Researcher: The surface this nanobody covers is a patch of helices and adjoining loops on a bacterial MmcQ/YjbR family DNA-binding protein.

The target sequence is: MAEDGSPRANEELRARLERLAGGLPEAVVEAEQHSAFRVRKKTFGYYLDDHHGDGIVALCVKAAPGQQQALVGARPERYLVPAYLGAKGWVSLRLDLGAPDWAEVEELLLDSYRLVAPKTLAARVTGGPAGR

The starting nanobody is: EVQLVESGGGLVQPGGSLTLSCAASGFTSSNYVDAWYRQAPGKKRELVAAIGTEGNAYYMDSVKGRFTISRDNAKNSVYLQMNSLRAEDTAVYYCARIQLSRGNKTSWGQGTLVTVSS

A model of the two together, with the target as the first chain:
């Protein structure tokens, strides 16, 4: 039994997420109790650990129209509607359900970044919809 | 890459029924969500229903109780059973696959027209 495995595992998860988000063009990571990921003063993601005392660790990102409902409705074990940002189409992916699928995490970050960032910055990031 | 082909659209009277089919082919990961969207003339494309690989289904309020989404994993196909059709259901219906893996690409079919008219 590891004495601090759970808190240490969450800190490693958080650190990796911050490196992924912070690697995006002009991204700023503001890490306090929770992490906020911003571009040009607009937030494109949050790392939330036990927010509101619910025991849930999650990545909260902006989603394309209809995508929040599709993901939460079809995959309720992994996706949930965040309390305040849900009305604005944001979605949370649970990160407390074992080892995350980092390809999934990265694409959610990229998609949110592309929705939030200015067009010129968004165009520098690949992995979104196929070109024309 | 995934290719999606819809079929089953047509002209139907109010109160009637149609079944839309979507055949998926090509490579895909096992981590995805299938969905039906629709777009009426002059309107934005909107979600109608979604289904995960485990069979959980979701419906927008406007169609809940009238439409049923289902999967046939052996045929790699997704269906939309539309009952009690109304004029406001008239739209081009699109099958979509939202891949939850690298390259997070929503693949779209070409669409199938459903017209509900007397």
């Amino acid at each position: 039994m590891a004495e601090d495995g759970s808190p240490r595992a969450n800190e490693e998860l958080r650190a990796r997420l911050e490196r992924l988000a912070g690697g995006l063009p002009e991204a700023v990571v503001e890490a306090e109790q929770h992490s906020a990921f911003r571009v040009r003063k607009k937030t494109f993601g949050y790392y939330l650990d036990d927010h509101h005392g619910d025991g849930i660790v999650a990545l909260c990102v902006k989603a394309a129209p209809g995508q929040q409902q599709a993901l939460v409705g079809a995959r309720p074990e992994r996706y949930l509607v965040p309390a305040y940002l849900g009305a604005k189409g944001w979605v949370s992916l649970r990160l407390d359900l074992g080892a995350p699928d980092w390809a999934e995490v990265e694409e959610l970050l990229l998609d949110s970044y592309r929705l939030v960032a200015p067009k010129t910055l968004a165009a520098r990031v690949t992995g979104g919809p196929a070109g024309r | 890459e995934v290719q999606l082909v819809e079929s089953g659209g047509g002209l139907v009277q109010p109160g009637g029924s149609l079944t839309l089919s979507c055949a998926a082919s090509g490579f895909t990961s096992s981590n995805y969500v299938d969905a039906w969207y629709r777009q009426a003339p002059g309107k934005k494309r909107e979600l109608v229903a979604a289904i995960g690989t485990e069979g959980n289904a979701y419906y927008m309020d406007s169609v809940k109780g009238r439409f049923t989404i289902s999967r046939d994993n052996a045929k790699n196909s997704v269906y939309l059973q539309m009952n009690s059709l109304r004029a406001e259901d008239t739209a081009v219906y699109y099958c979509a696959r939202i891949q939850l893996s690298r390259g997070n690409k929503t693949s779209w079919g070409q669409g199938t027209l459903v017209t509900v008219s007397s």

Modeller: The structures are model-generated and the binding effects predicted from them, with nothing measured. Numbering runs sequentially along each chain, without an antibody scheme.

Researcher: What does the swap Q99N do in CDR3?

Modeller: Binder Gln99 has no consistent target partner. The variant is predicted to bind much more weakly. It cannot be placed reliably on the target, and the contacts don't explain why.

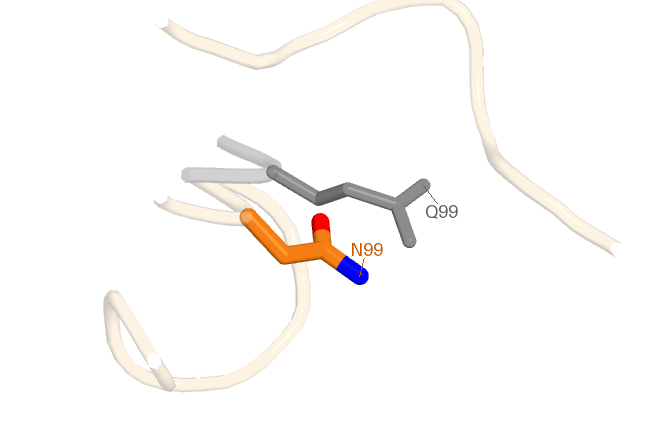
Q99N, with no target residue near enough to draw; close-ups show old side chains gray, new ones orange and target residues blue. Each close-up shows one of several predicted models, with close polar atoms joined by dashes; the text follows the consensus of the predictions, so the two can differ.

Researcher: And N31D, in CDR1?

Modeller: Binder Asn31 hydrogen-bonds to target Arg75. The swap is predicted to diminish binding, leaving the placement uncertain. Aspartate could pair with arginine, but the target's nearby Asp101 and Glu104 may repel it.

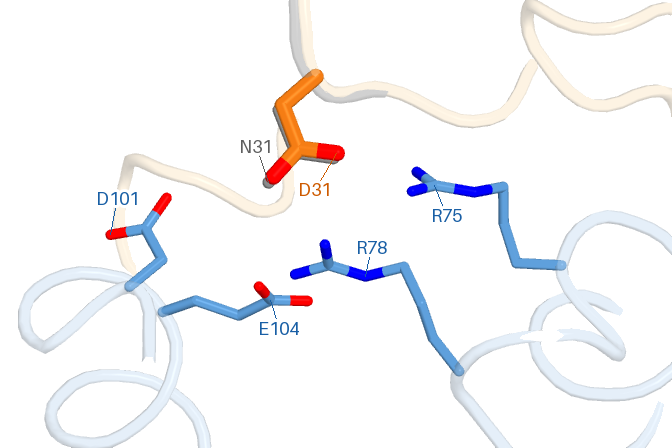
N31D overlaid on the earlier pose, with target Arg75, Arg78, Asp101 and Glu104.

Researcher: What about N31Y with Y58R?

Modeller: Besides that Arg75 bond, this involves CDR2's Tyr58, which rests against target Gln69 and Gly73. The pair is predicted to diminish binding sharply. No dependable arrangement emerges, and either swap could be responsible.

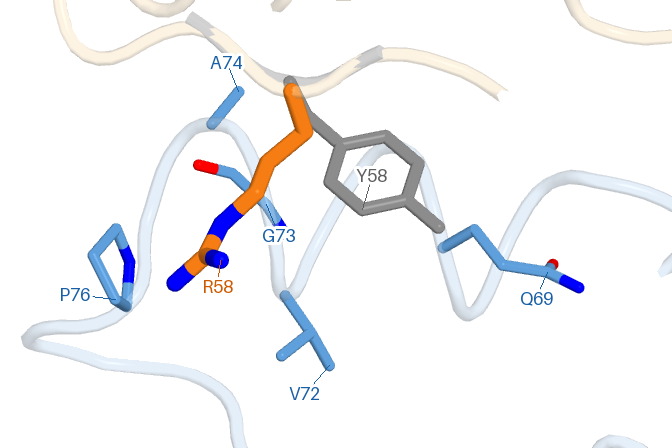
Y58R overlaid on the earlier pose, with target Gln69, Gly73 and Ala74.

Researcher: V33W with R102H?

Modeller: CDR1's Val33 sits against target Ala74 and Arg75, while CDR3's Arg102 grazes target Ala103. This variant is predicted to bind far more weakly, with no clear fit. Tryptophan may be too bulky, though its effect isn't isolated.

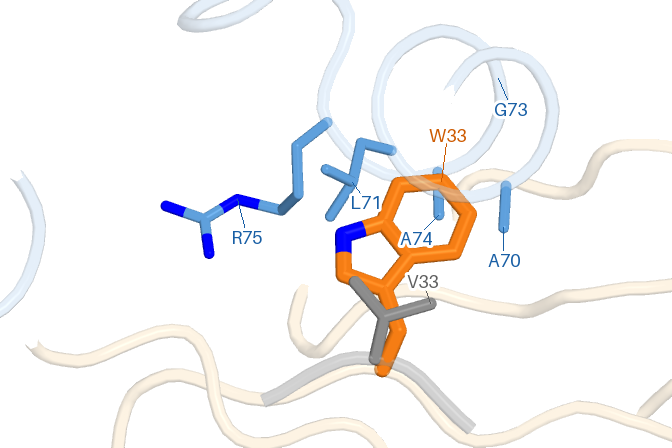
V33W overlaid on the earlier pose, with target Ala70, Ala74 and Arg75.

Researcher: How about G52I and Y58L, both in CDR2?

Modeller: Binder Gly52 skims target Ala74, and Tyr58 covers target Gln69 and Gly73. Together the swaps are predicted to diminish binding greatly. The new contacts are uncertain; crowding by isoleucine and loss of the ring are both plausible causes.

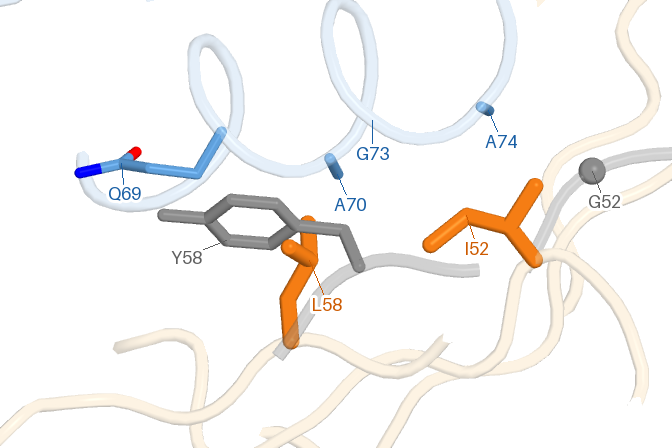
Y58L and G52I, with target Gln69, Ala70, Gly73 and Ala74.

Researcher: N31H with L100I?

Modeller: Binder Asn31 bonds to target Arg75, and CDR3's Leu100 lies against target Leu71 and Glu104, spanning two helices. The result is predicted to bind much more weakly and lacks a trustworthy placement. Either position may be sensitive to shape.

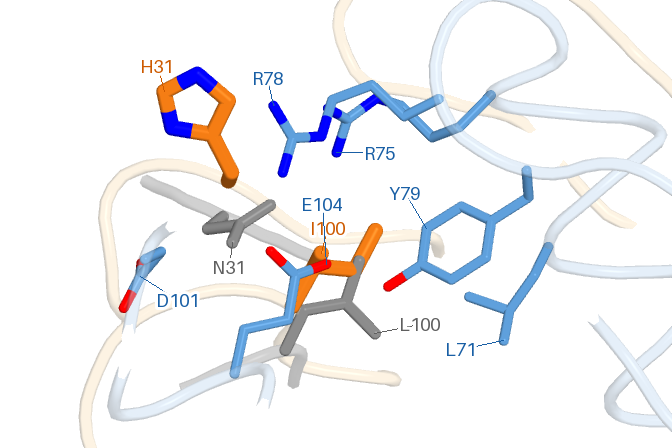
L100I and N31H, with target Leu71, Arg75, Asp101 and Glu104.

Researcher: What about Q99N with N104E?

Modeller: In CDR3, Gln99 has no regular partner and Asn104 only brushes target Glu107. The pair is predicted to boost binding greatly and becomes the current lead. Both new residues merely graze Glu107, but contacts appear elsewhere: binder Asn31 hydrogen-bonds to target Asp101, and binder Val33 and Ile98 meet target Ala70 and Gln67, respectively. Since Q99N alone fares badly, N104E makes the difference alongside it, perhaps by repositioning the loop.

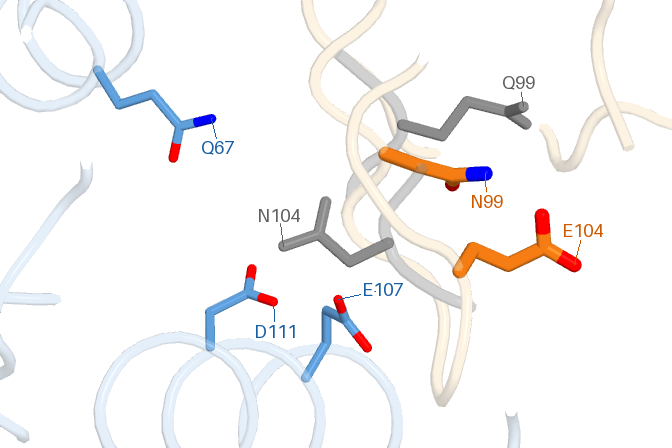
N104E and Q99N, with target Gln67, Glu107 and Asp111.

Researcher: From that lead, what do L100V and R102K do?

Modeller: Binder Leu100 contacts target Leu71 and Glu104; binder Arg102 now lies against target Ala103 and forms a salt bridge with Glu106. The variant is predicted to bind far more weakly, its placement unresolved. Shorter side chains may fail to reach their partners.

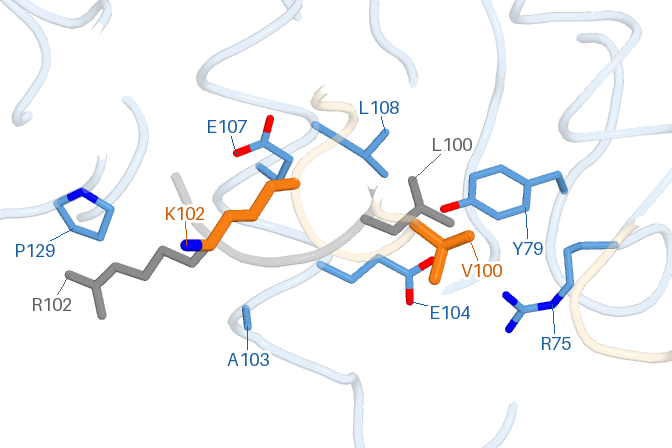
L100V and R102K overlaid on the earlier pose, with target Tyr79, Ala103 and Glu104.

Researcher: And N99D with R102K?

Modeller: Binder Asn99 brushes target Glu107, while Arg102 pairs with target Glu106. These swaps are predicted to diminish binding severely, with no reliable fit. Aspartate may be repelled by this acidic helix, but lysine could also contribute.

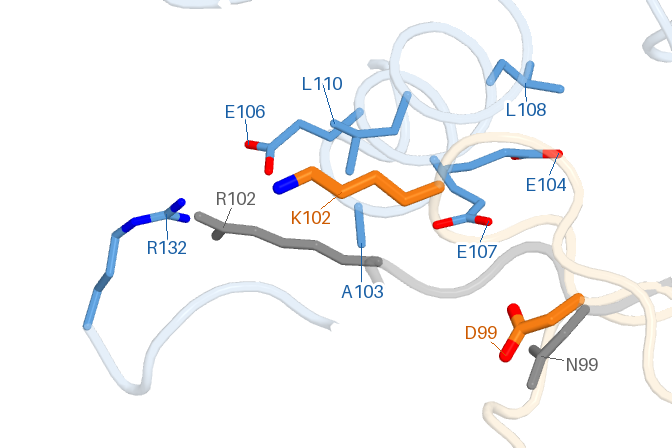
R102K and N99D overlaid on the earlier pose, with target Ala103, Glu106 and Glu107.

Researcher: What does N56S do?

Modeller: CDR2's Asn56 leans on target Ala74. With serine, the nanobody is predicted to bind more weakly. That contact survives, but binder Val33 loses target Ala70, suggesting a shift in seating.

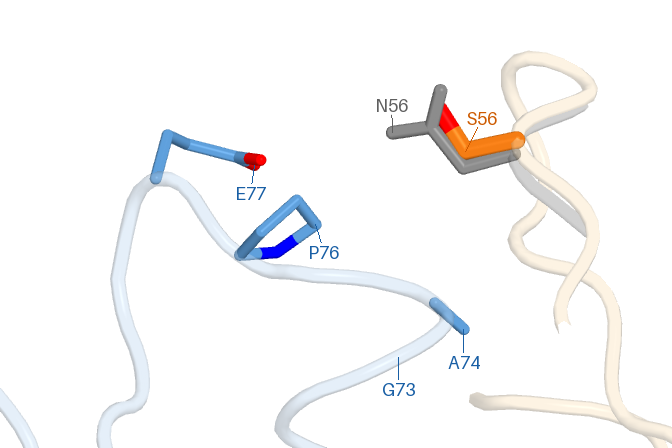
N56S, with target Gly73, Ala74, Pro76 and Glu77.

Researcher: And N99R?

Modeller: Binder Asn99 just reaches target Glu107. The swap is predicted to diminish binding. Arginine finds no lasting partner, so an opposite charge nearby is apparently not enough.

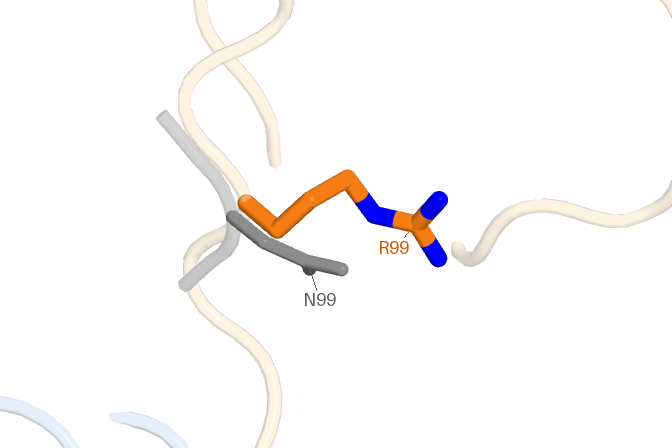
N99R, with no target residue close enough to draw.

Researcher: What about Y58L alone?

Modeller: Binder Tyr58 lies over target Gln69 and Gly73. The leucine variant is predicted to bind much more weakly, without a settled placement. Glycine leaves a flat patch on the helix, which probably suits a ring better than a branched chain.

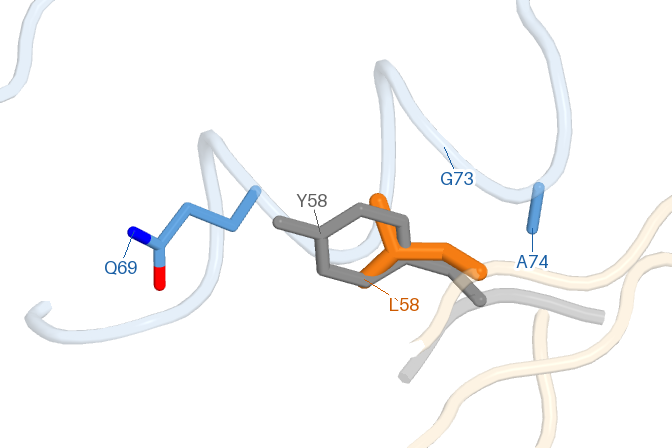
Y58L, with target Gln69, Gly73 and Ala74.

Researcher: And K105G?

Modeller: CDR3's Lys105 has glancing contacts with target Glu107, Arg114 and Thr126. The variant is predicted to bind much more tightly and becomes the current lead. Gly105 hydrogen-bonds through its backbone to target Glu107, although binder Arg102 loses its salt bridge. Glycine's small size and flexibility may let the backbone approach the carboxylate.

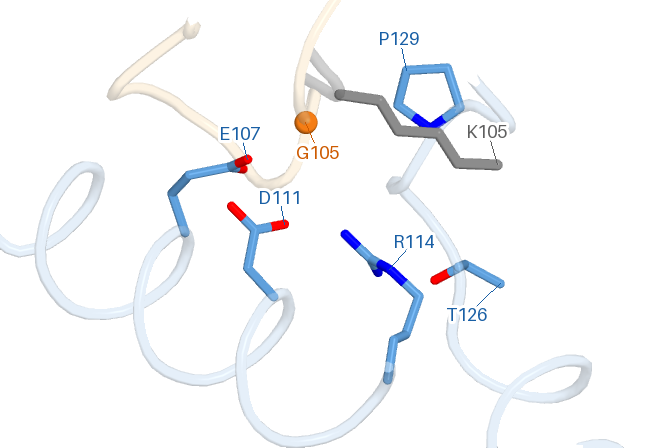
K105G, with target Glu107, Arg114 and Thr126.

Researcher: How about N99G with E104N?

Modeller: Binder Asn99 skims target Glu107, while binder Glu104 now uses its backbone to hydrogen-bond to Glu107 and to the backbone of target Gly127. The pair is predicted to diminish binding greatly. Binder Asn104 has no stable contact, Gly99 grazes target Glu104, and Leu100 loses target Leu71 and Glu104. Other contacts form, including binder Ile98 with target Leu71, so the loop probably rearranges.

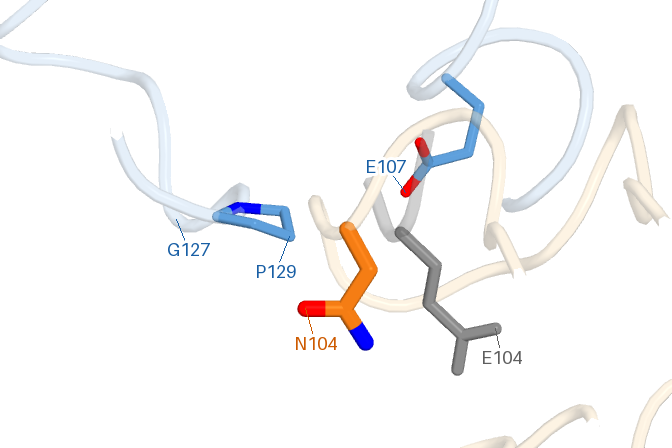
E104N, with target Glu107, Gly127 and Pro129.

Researcher: N56S with L100F?

Modeller: Binder Asn56 meets target Ala74, and Leu100 now nestles among target Leu71, Tyr79 and Glu104. This combination is predicted to bind more weakly. Serine keeps Ala74, and phenylalanine trades Tyr79 for target Glu107 and Leu108, while binder Glu104 loses its bond to Glu107. The ring may displace the loop, but N56S is already unfavorable alone.

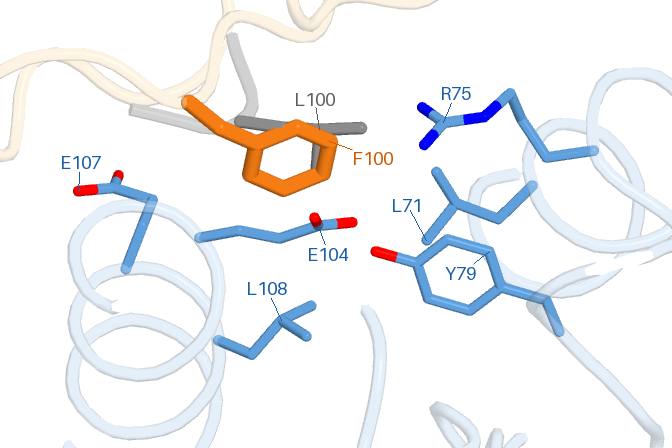
L100F, with target Leu71, Tyr79, Glu104, Glu107 and Leu108.

Researcher: And G52N with L100V?

Modeller: Binder Gly52 lightly touches target Ala74, and Leu100 occupies that same niche. The swaps are predicted to diminish binding sharply. Asn52 hydrogen-bonds to Ala74's backbone and meets target Arg75, but Val100 holds no steady contact. Binder Leu47, Asn56 and Glu104 also lose contacts. Valine may be too short, or asparagine may nudge its neighbors away.

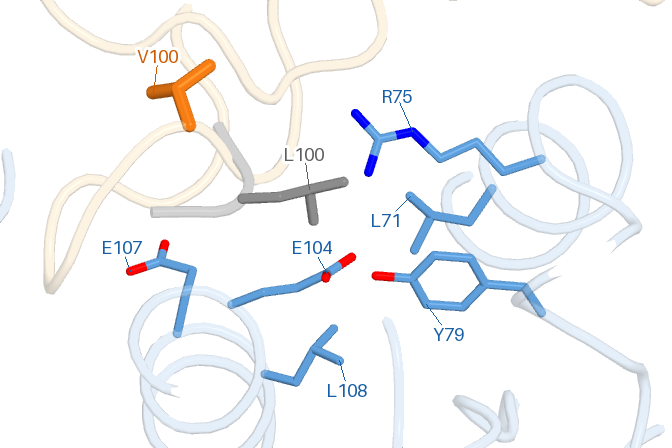
L100V, with target Leu71, Tyr79 and Glu104.

Researcher: Which design is best overall?

Modeller: The one carrying Q99N, N104E and K105G. It is predicted to bind much more tightly than the start, with a confidently modelled interface.

Its sequence is: EVQLVESGGGLVQPGGSLTLSCAASGFTSSNYVDAWYRQAPGKKRELVAAIGTEGNAYYMDSVKGRFTISRDNAKNSVYLQMNSLRAEDTAVYYCARINLSRGEGTSWGQGTLVTVSS

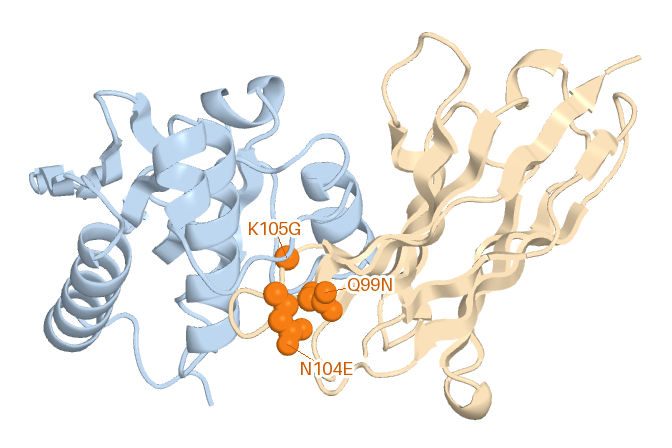
The final complex, with the target pale blue, the binder pale orange and changed side chains as orange spheres.

Researcher: What does this target want from a binder?

Modeller: The predictions favor close packing along the target's Gln67 to Ala74 helix, using the binder's aliphatic Val33, Leu47, Ala50 and Ile98, an aromatic Tyr58, and asparagine over serine at 56. Binder Thr106 adds a hydrogen bond to target Gln67. They favor a neutral, polar Asn31 bonding to target Arg75, Asp101 and Glu104, and leucine at binder position 100 between the helices.

In CDR3, they favor Asn99 with Gly103, Glu104 and Gly105, a stretch whose backbone bonds to target Glu107, Gly127 and Gly128. They disfavor aspartate at binder position 31, leucine at 58 and arginine at 99. Bulk at 33 or 52 and replacements for Leu100 or Arg102 also look risky, though that evidence comes only from paired swaps.